The target is an ankyrin repeat protein from Rhodanobacter sp. MP1X3.

Target sequence: MPQPADVIKLLLEFGAKPNAQSYFGTNALYDAIDADDVDAARALIDGGLDINSTLDASMPGEVQPWYRGQTALMHALGRYDLTNVHAGKRMIGMLLQRGANPNVLPYGRFISDCGQGTPPCSFSGETPLSYEARLGYTAYAQLLLEHGAKPDAARADGAKPKDIAAKAGHLETSKVIGRHEK

Starting binder sequence: SKKEKLFKLLEEFLEEVKKDPDKIETALGILFLIGVVNDKEVAKKALEKFEKYEDLFDKKRYKFEKDNIEKI

The two are predicted to dock like this:
Amino acid sequence: MPQPADVIKLLLEFGAKPNAQSYFGTNALYDAIDADDVDAARALIDGGLDINSTLDASMPGEVQPWYRGQTALMHALGRYDLTNVHAGKRMIGMLLQRGANPNVLPYGRFISDCGQGTPPCSFSGETPLSYEARLGYTAYAQLLLEHGAKPDAARADGAKPKDIAAKAGHLETSKVIGRHEK
Amino acid sequence: SKKEKLFKLLEEFLEEVKKDPDKIETALGILFLIGVVNDKEVAKKALEKFEKYEDLFDKKRYKFEKDNIEKI
């Protein structure tokens, strides 16, 4: 079967520049994440895409202002929940293995704003780990911690990831985060 | 040739997109990449492969990417 990664590799051989921004101020990596295509995403990164580039709301698409500063890792974390955990672990794990920063600054968002949308949503100022802690997604919190996420990085209101998880009722997530605070 | 391989794989992939809407976003990412290759004839021929599939894609996004390719 034809694989998008094979087409992408050929286009890279014809000199495609994967870091250029597209319609939404994004790049092809965001499209590969939306398609849940780990091999396409990997081919783009191996072709020189800057895995830690951020969204730029200046492009003509319908980028919501709260996505400004989002990275591919944040986008992937917002896309995957526990109904697709195997796919999520593959994509998020691949991104982290390829150098995605698990400690990105909290000015970007992972999905729509909780103040303007219904759950699932995100709050401004959440780190990758505090976002997963609030949602109780232990598998993704573990991946972040294993790749250097700071377990005690407070979000803007001073709340730490372990306590965010506990307050939300996610005891296993809270325990996993607490083990890494040492 | 490398060009023939690209055009064959691209058309085969786009036929799979008709069957699987979950691949639409990857196809749009490929269309974007076509607009940033160094070889303008390769880019324009690759765009031609998309034309019979254009109804699969969001009209605003497709027009944006097509216009970028045609500027090459």
């Amino acid at each position: 079967m034809p694989q998008p990664a094979d087409v992408i590799k050929l286009l890279l051989e014809f000199g495609a520049k994967p870091n250029a921004q597209s319609y939404f101020g994004t790049n092809a990596l965001y499209d590969a994440i939306d398609a849940d295509d780990v091999d396409a995403a990997r081919a783009l990164i191996d072709g020189g895409l800057d895995i830690n580039s951020t969204l730029d709301a200046s492009m003509p698409g319908e980028v919501q202002p709260w996505y400004r500063g989002q990275t591919a890792l944040m986008h992937a974390l917002g896309r995957y929940d526990l109904t697709n955990v195997h796919a999520g672990k593959r994509m998020i794990g691949m991104l982290l293995q390829r150098g995605a920063n698990p400690n990105v600054l909290p000015y970007g968002r992972f999905i729509s704003d909780c103040g303007q949308g219904t759950p699932p949503c995100s709050f401004s100022g959440e780190t990758p780990l505090s976002y997963e802690a609030r949602l109780g997604y232990t598998a993704y919190a573990q991946l972040l911690l294993e790749h250097g996420a700071k377990p005690d990085a407070a979000r803007a209101d001073g709340a730490k990831p372990k306590d965010i998880a506990a307050k939300a009722g996610h005891l296993e997530t809270s325990k996993v985060i607490g083990r890494h605070e040492k | 040739s490398k060009k023939e391989k690209l055009f064959k794989l691209l058309e085969e992939f786009l036929e799979e997109v008709k069957k699987d809407p979950d691949k639409i976003e990857t196809a749009l990412g490929i269309l974007f990449l076509i607009g940033v290759v160094n070889d303008k004839e390769v880019a324009k021929k690759a765009l031609e492969k998309f034309e019979k599939y254009e109804d699969l894609f969001d009209k605003k996004r497709y027009k944006f990417e097509k216009d970028n390719i045609e500027k090459i």

All structures and all gains or losses in binding described here are computed, and none has been checked by experiment.

The first trial, L28M/L33Q, comes out far behind the starting design in the prediction. Binder L33, on helix 2, originally sits among target I8, L11, A16, A28 and L44, whereas binder L28 only grazes target D31. The variant cannot be placed reliably on the target. Putting a polar amide into so hydrophobic a site is the likelier cause, although the substitutions are not tested separately. The starting design remains the current lead.

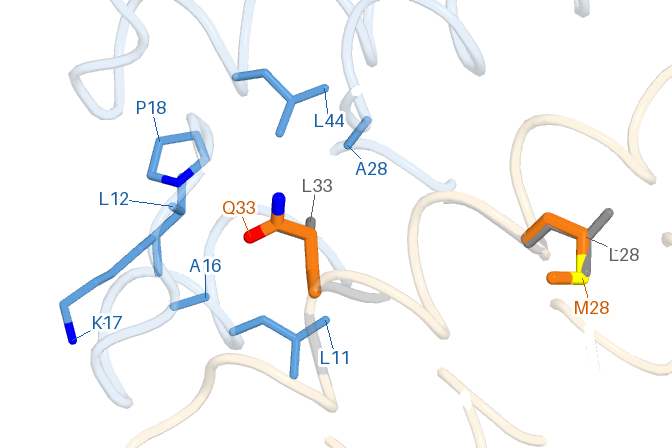
L33Q and L28M near target L11, A16, A28 and L44, with old side chains in gray, new ones in orange and target residues in blue. These views use one predicted model apiece and draw its polar contacts as dashes; only those that persist from model to model count as bonds in the text.

With V36Y/K60W, predicted affinity is essentially unchanged. On binder helix 2, Y36 keeps the valine's contacts with target A16 and K17 and reaches A20, but the backbone hydrogen bond to K17 disappears. On helix 4, W60 gives up the lysine's salt bridge to target E62 and merely brushes F24. Added packing may offset the lost polar contacts, and neither substitution is kept.

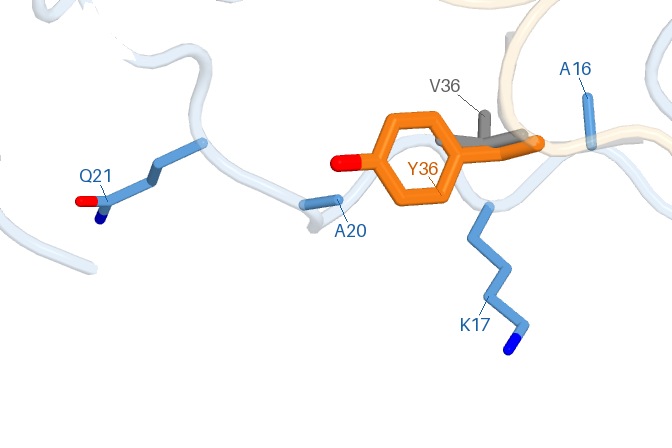
V36Y beside target A16, K17, A20 and Q21.

L6A/G29S is computed to be strongly unfavorable, leaving no dependable model of the complex. Binder L6, on helix 1, normally lies against target L10, L11 and F14, a nonpolar surface that alanine is probably too short to cover. Serine at binder position 29 also adds atoms where glycine just meets target A28 and D31, so crowding could contribute.

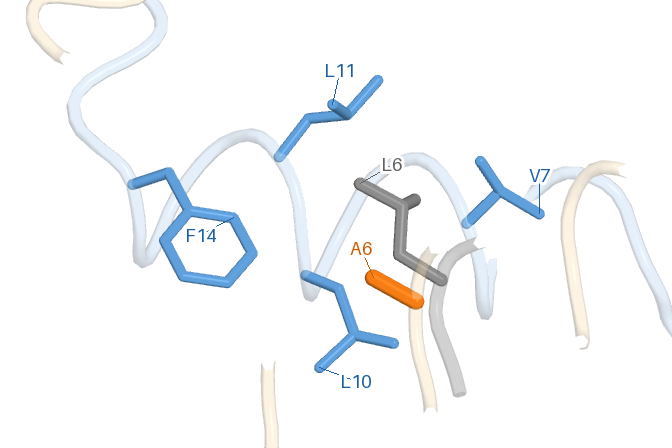
L6A with target V7, L10, L11 and F14.

The trial of E12L/K60R finishes level with the current lead in the prediction. Binder L12 rests on target P2 as the glutamate does, and binder R60 preserves the salt bridge to target E62. Each replacement appears to do the job of its predecessor, and the starting design stays in place.

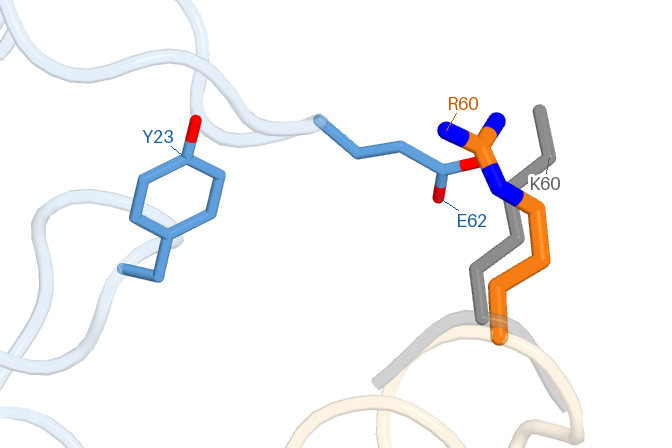
K60R alongside target Y23 and E62.

Predicted affinity rises with F13L/F64Y. On binder helix 1, the smaller L13 retains target P4 but lets go of P2. On helix 4, Y64 keeps target Y23 and exchanges P60 for S22. A hydroxyl may suit this partly polar loop, although no new hydrogen bond appears, and the contacts do not reveal which substitution is responsible. Both enter the current lead.

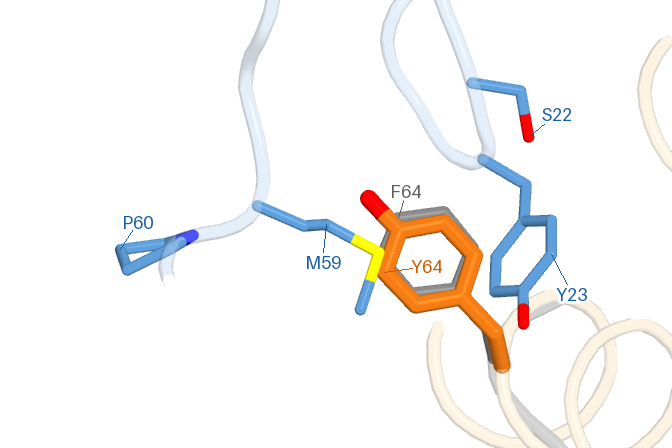
F64Y among target S22, Y23, M59 and P60.

L9A/Y64H is computed to be roughly neutral and is not adopted. Binder L9 only skims target P2, D6, V7 and L10, so little seems to be sacrificed when alanine replaces it and settles against P2. Binder H64 loses target S22 but stays on Y23, suggesting that another polar ring can serve there.

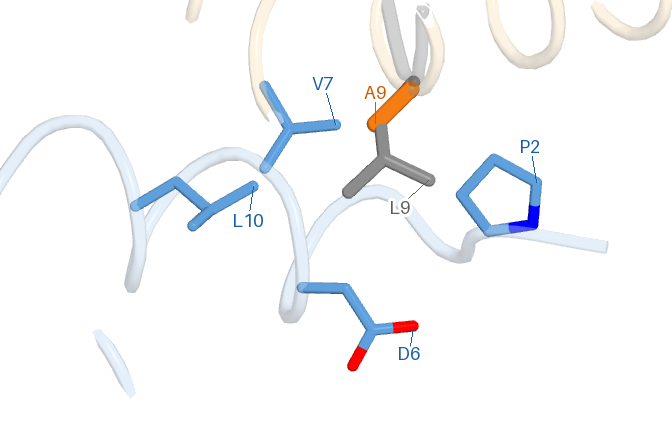
L9A near target P2, D6, V7 and L10.

Predicted affinity also holds steady with E25W/E65I, leaving the current lead as it is. Binder W25, early in helix 2, removes a negative charge beside target D34 and extends to A35. Binder I65 makes no lasting contact, where the glutamate lightly touches target S22 and Y23. Any benefit may be cancelled elsewhere, since binder L13 leaves target P4 and binder I30 leaves target I8.

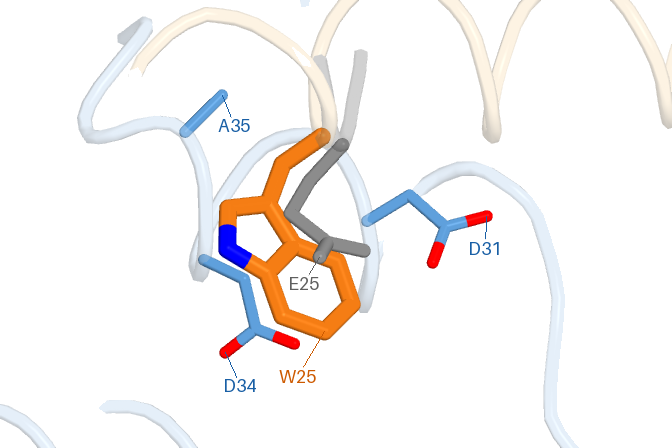
E25W facing target D31, D34 and A35.

Under N38Y/Y64A, predicted affinity falls sharply. Binder N38, in the loop after helix 2, forms a backbone hydrogen bond with target F14. Tyrosine trades this for packing and a hydrogen bond with target K17, while binder V36 loses its own backbone bond to K17. Binder A64 keeps target Y23 but not S22. The bulky ring may displace the loop, though this trial cannot separate that effect from the truncation at 64.

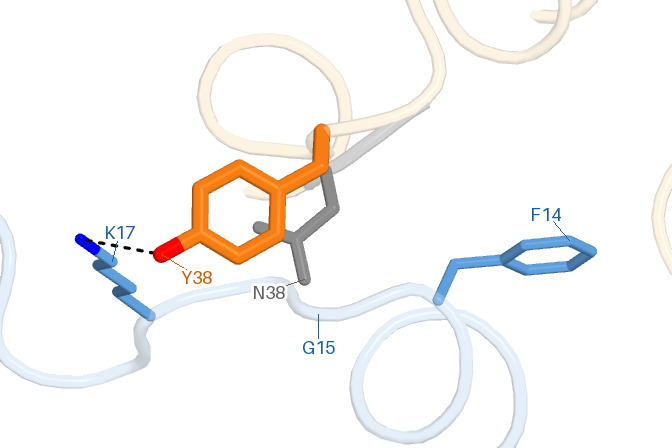
N38Y next to target F14, G15 and K17.

K3L/I30F comes out behind in the prediction. Both binder residues keep their partners, L3 on target F14 and F30 on target P4, V7 and I8, so those contacts do not explain the decline. The larger ring on helix 2 might shift the binder slightly, which would fit the loss of the backbone bond between binder N38 and target F14.

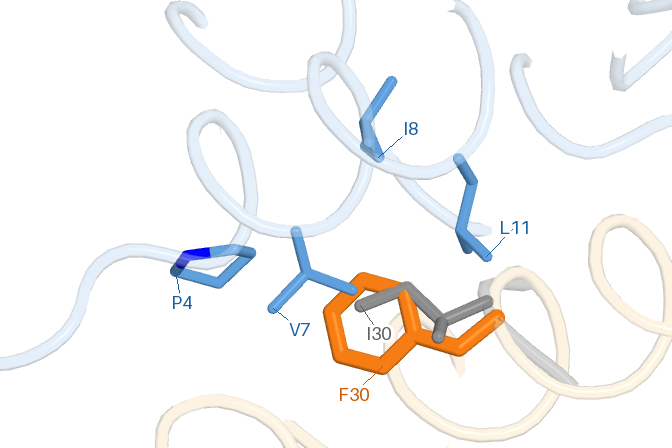
I30F against target P4, V7, I8 and L11.

Predicted affinity decreases with L6F/R61K. Binder F6 adds target V7 to the leucine's partners, but binder N38 loses its hold on target F14 and G15. On helix 4, K61 lies against target F24 and no longer makes the arginine's salt bridge to D31. Either a poorly fitting ring or the missing ion pair could account for the result, and conserving the positive charge does not preserve the interaction.

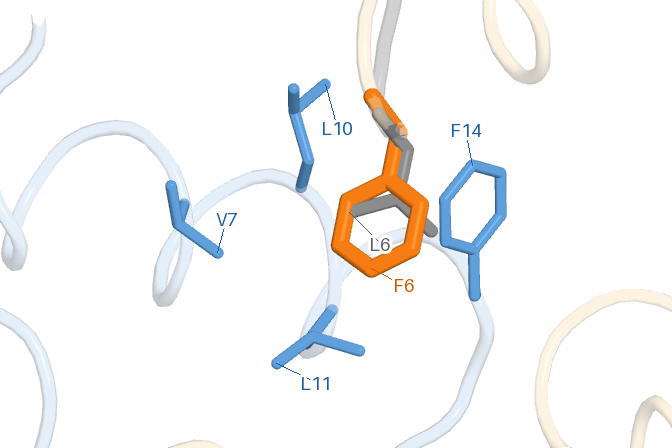
L6F with target V7, L10, L11 and F14.

T26F/V42E is computed to be highly unfavorable, and no trustworthy bound arrangement emerges. In the current lead, binder T26 on helix 2 contacts target P4, and binder V42 on helix 3 contacts target F14. Phenylalanine may be too large for the first site, while glutamate would bring a charge against an aromatic ring at the second. Either could disrupt the interface.

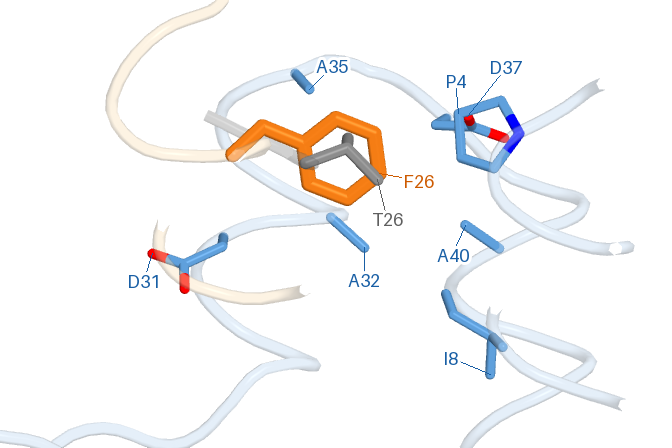
T26F surrounded by target P4, I8, D31, A32, A35 and A40.

The K3L/Y64S variant falls behind the current lead in the prediction. Binder L3 still touches target F14, while binder S64 moves from target S22 and Y23 to F24. Binder N38 again loses target F14 and G15. Losing the tyrosine's packing may matter, but K3L has now appeared in two unfavorable pairs and is also a suspect.

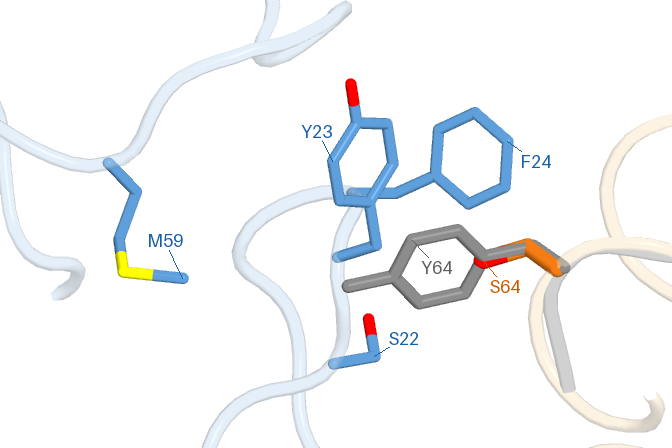
Y64S near target S22, Y23, F24 and M59.

F32Y/N38Q leaves predicted affinity about the same and is not carried forward. On binder helix 2, Y32 hydrogen bonds to the backbone of target P18 and A20, and gains N27 and A28 while releasing Q21. Binder Q38 touches target G15 and K17 but lacks the backbone bond to F14. These changes may balance, and losing that bond is evidently not always costly in the model.

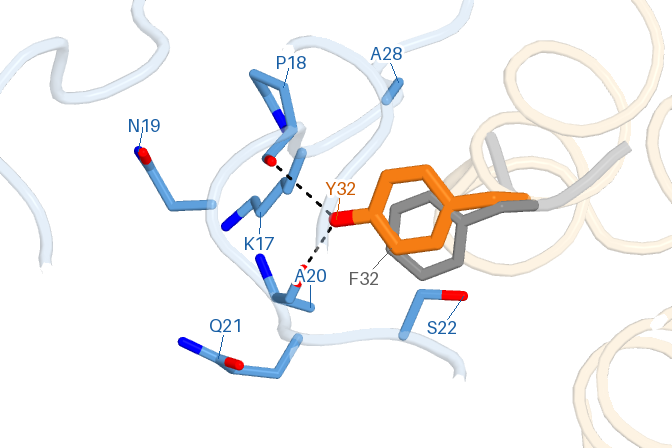
F32Y beside target P18, A20, Q21, S22 and A28.

With E16Q/E25P, predicted affinity increases. Binder Q16, on helix 1, keeps target M1 and adds both packing and a hydrogen bond to the backbone of P2. Binder P25 spreads from target D34 onto D31 and A35, placing a compact, uncharged ring by the aspartates. Removing the charge may help, but E25W also removes it without a net gain, so proline's shape or the new glutamine bond may matter too. The pair joins the current lead.

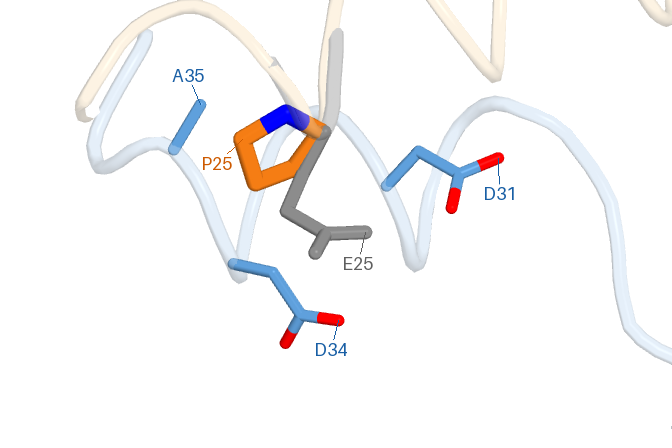
E25P facing target D31, D34 and A35.

L6H/Y64P is computed to be unfavorable. Binder H6 retains target L11 and F14 but loses L10, as does its neighbor, binder K5. Binder P64 trades target S22 for F24, and binder R61 leaves target Y23. A polar ring probably suits the hydrophobic patch poorly, and proline may distort helix 4. Every replacement of L6 so far accompanies a predicted loss, though always with a second substitution.

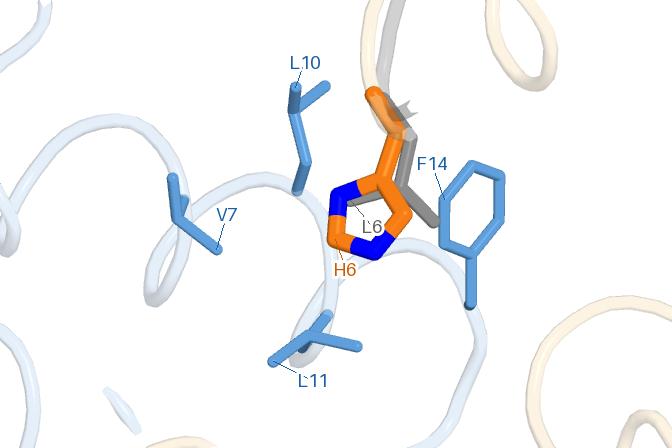
L6H with target V7, L10, L11 and F14.

The prediction puts L9I/Y64A on a par with the current lead, which is retained. Binder I9 extends from target P2 to D6, V7 and L10, while binder A64 keeps only a faint contact with target Y23. Better packing at 9 may compensate for the truncation. Alternatively, a large residue at 64 is dispensable, which would point toward N38Y in the earlier sharp fall, although the two backgrounds differ.

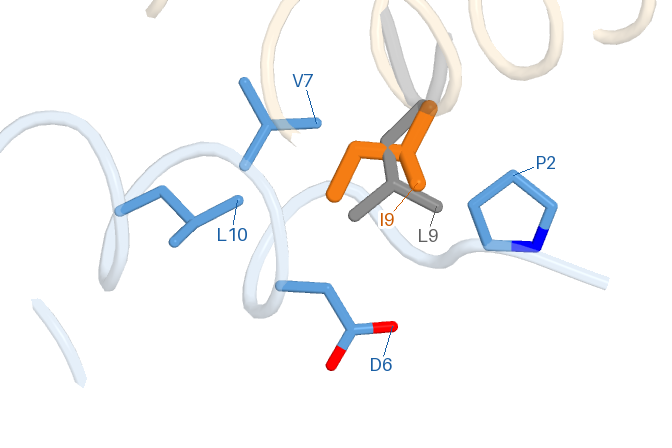
L9I near target P2, D6, V7 and L10.

T26V/F32T comes out ahead in the prediction and becomes the current lead. Binder V26 keeps target P4 and gains A32 and A35. Valine replaces threonine's hydroxyl with a methyl at almost the same size, which plausibly suits a small nonpolar site where phenylalanine may not fit. Binder T32 retains target A20 and S22 but gives up Q21 and A28, and binder V36 gains target A20 while losing its backbone bond to K17. The individual contributions remain unresolved.

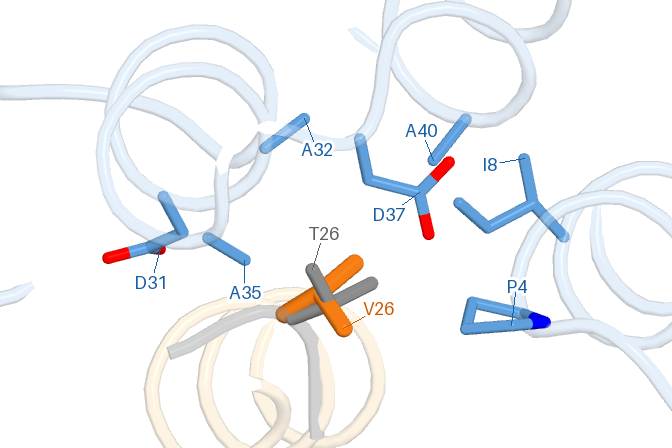
T26V surrounded by target P4, I8, D31, A32, A35 and A40.

The best design overall carries F13L/E16Q/E25P/T26V/F32T/F64Y. It comes out far ahead of the starting design in the prediction, with a confidently modelled interface.

Final binder sequence: SKKEKLFKLLEELLEQVKKDPDKIPVALGILTLIGVVNDKEVAKKALEKFEKYEDLFDKKRYKYEKDNIEKI

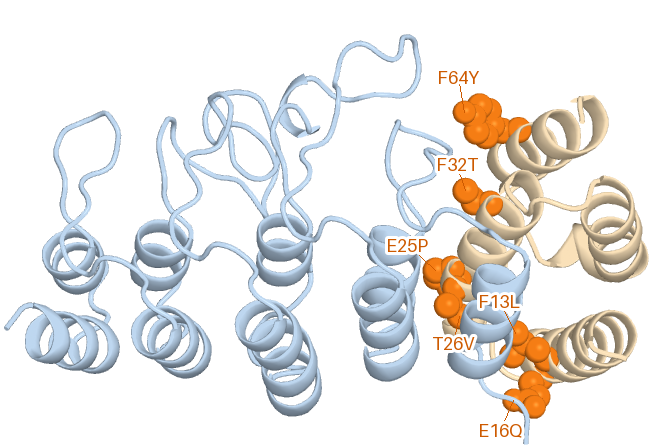
The whole final complex, with the target in pale blue, the binder in pale orange and side chains that differ from the start as orange spheres.

Because every trial pairs two substitutions, the preferences at single positions are inferences. The predictions chiefly favor aliphatic side chains of moderate size on the target's hydrophobic face. Binder L6 covers target L10, L11 and F14, binder I30 covers target P4, V7 and I8, and binder L33 sits among target I8, L11, A16, A28 and L44. Binder V42 adds to the packing on target F14, while binder L13 and V26 meet target P4.

Around this core, the predictions favor glutamine at binder position 16 to bond with the backbone of target P2, proline at 25 beside target D31 and D34, and arginine at 61 to pair with target D31. Threonine at 32 and tyrosine at 64 suit the target loop from A20 to Y23, although neither appears indispensable. Binder positions 9, 12, 36 and 60 tolerate the alternatives tried.

The predictions argue against polar or charged residues at binder positions 6, 33 and 42, alanine at 6, bulky rings at 6, 26, 30 and 38, and, more tentatively, leucine at 3. They favor a close fit of size and polarity to each site over simply adding contacts.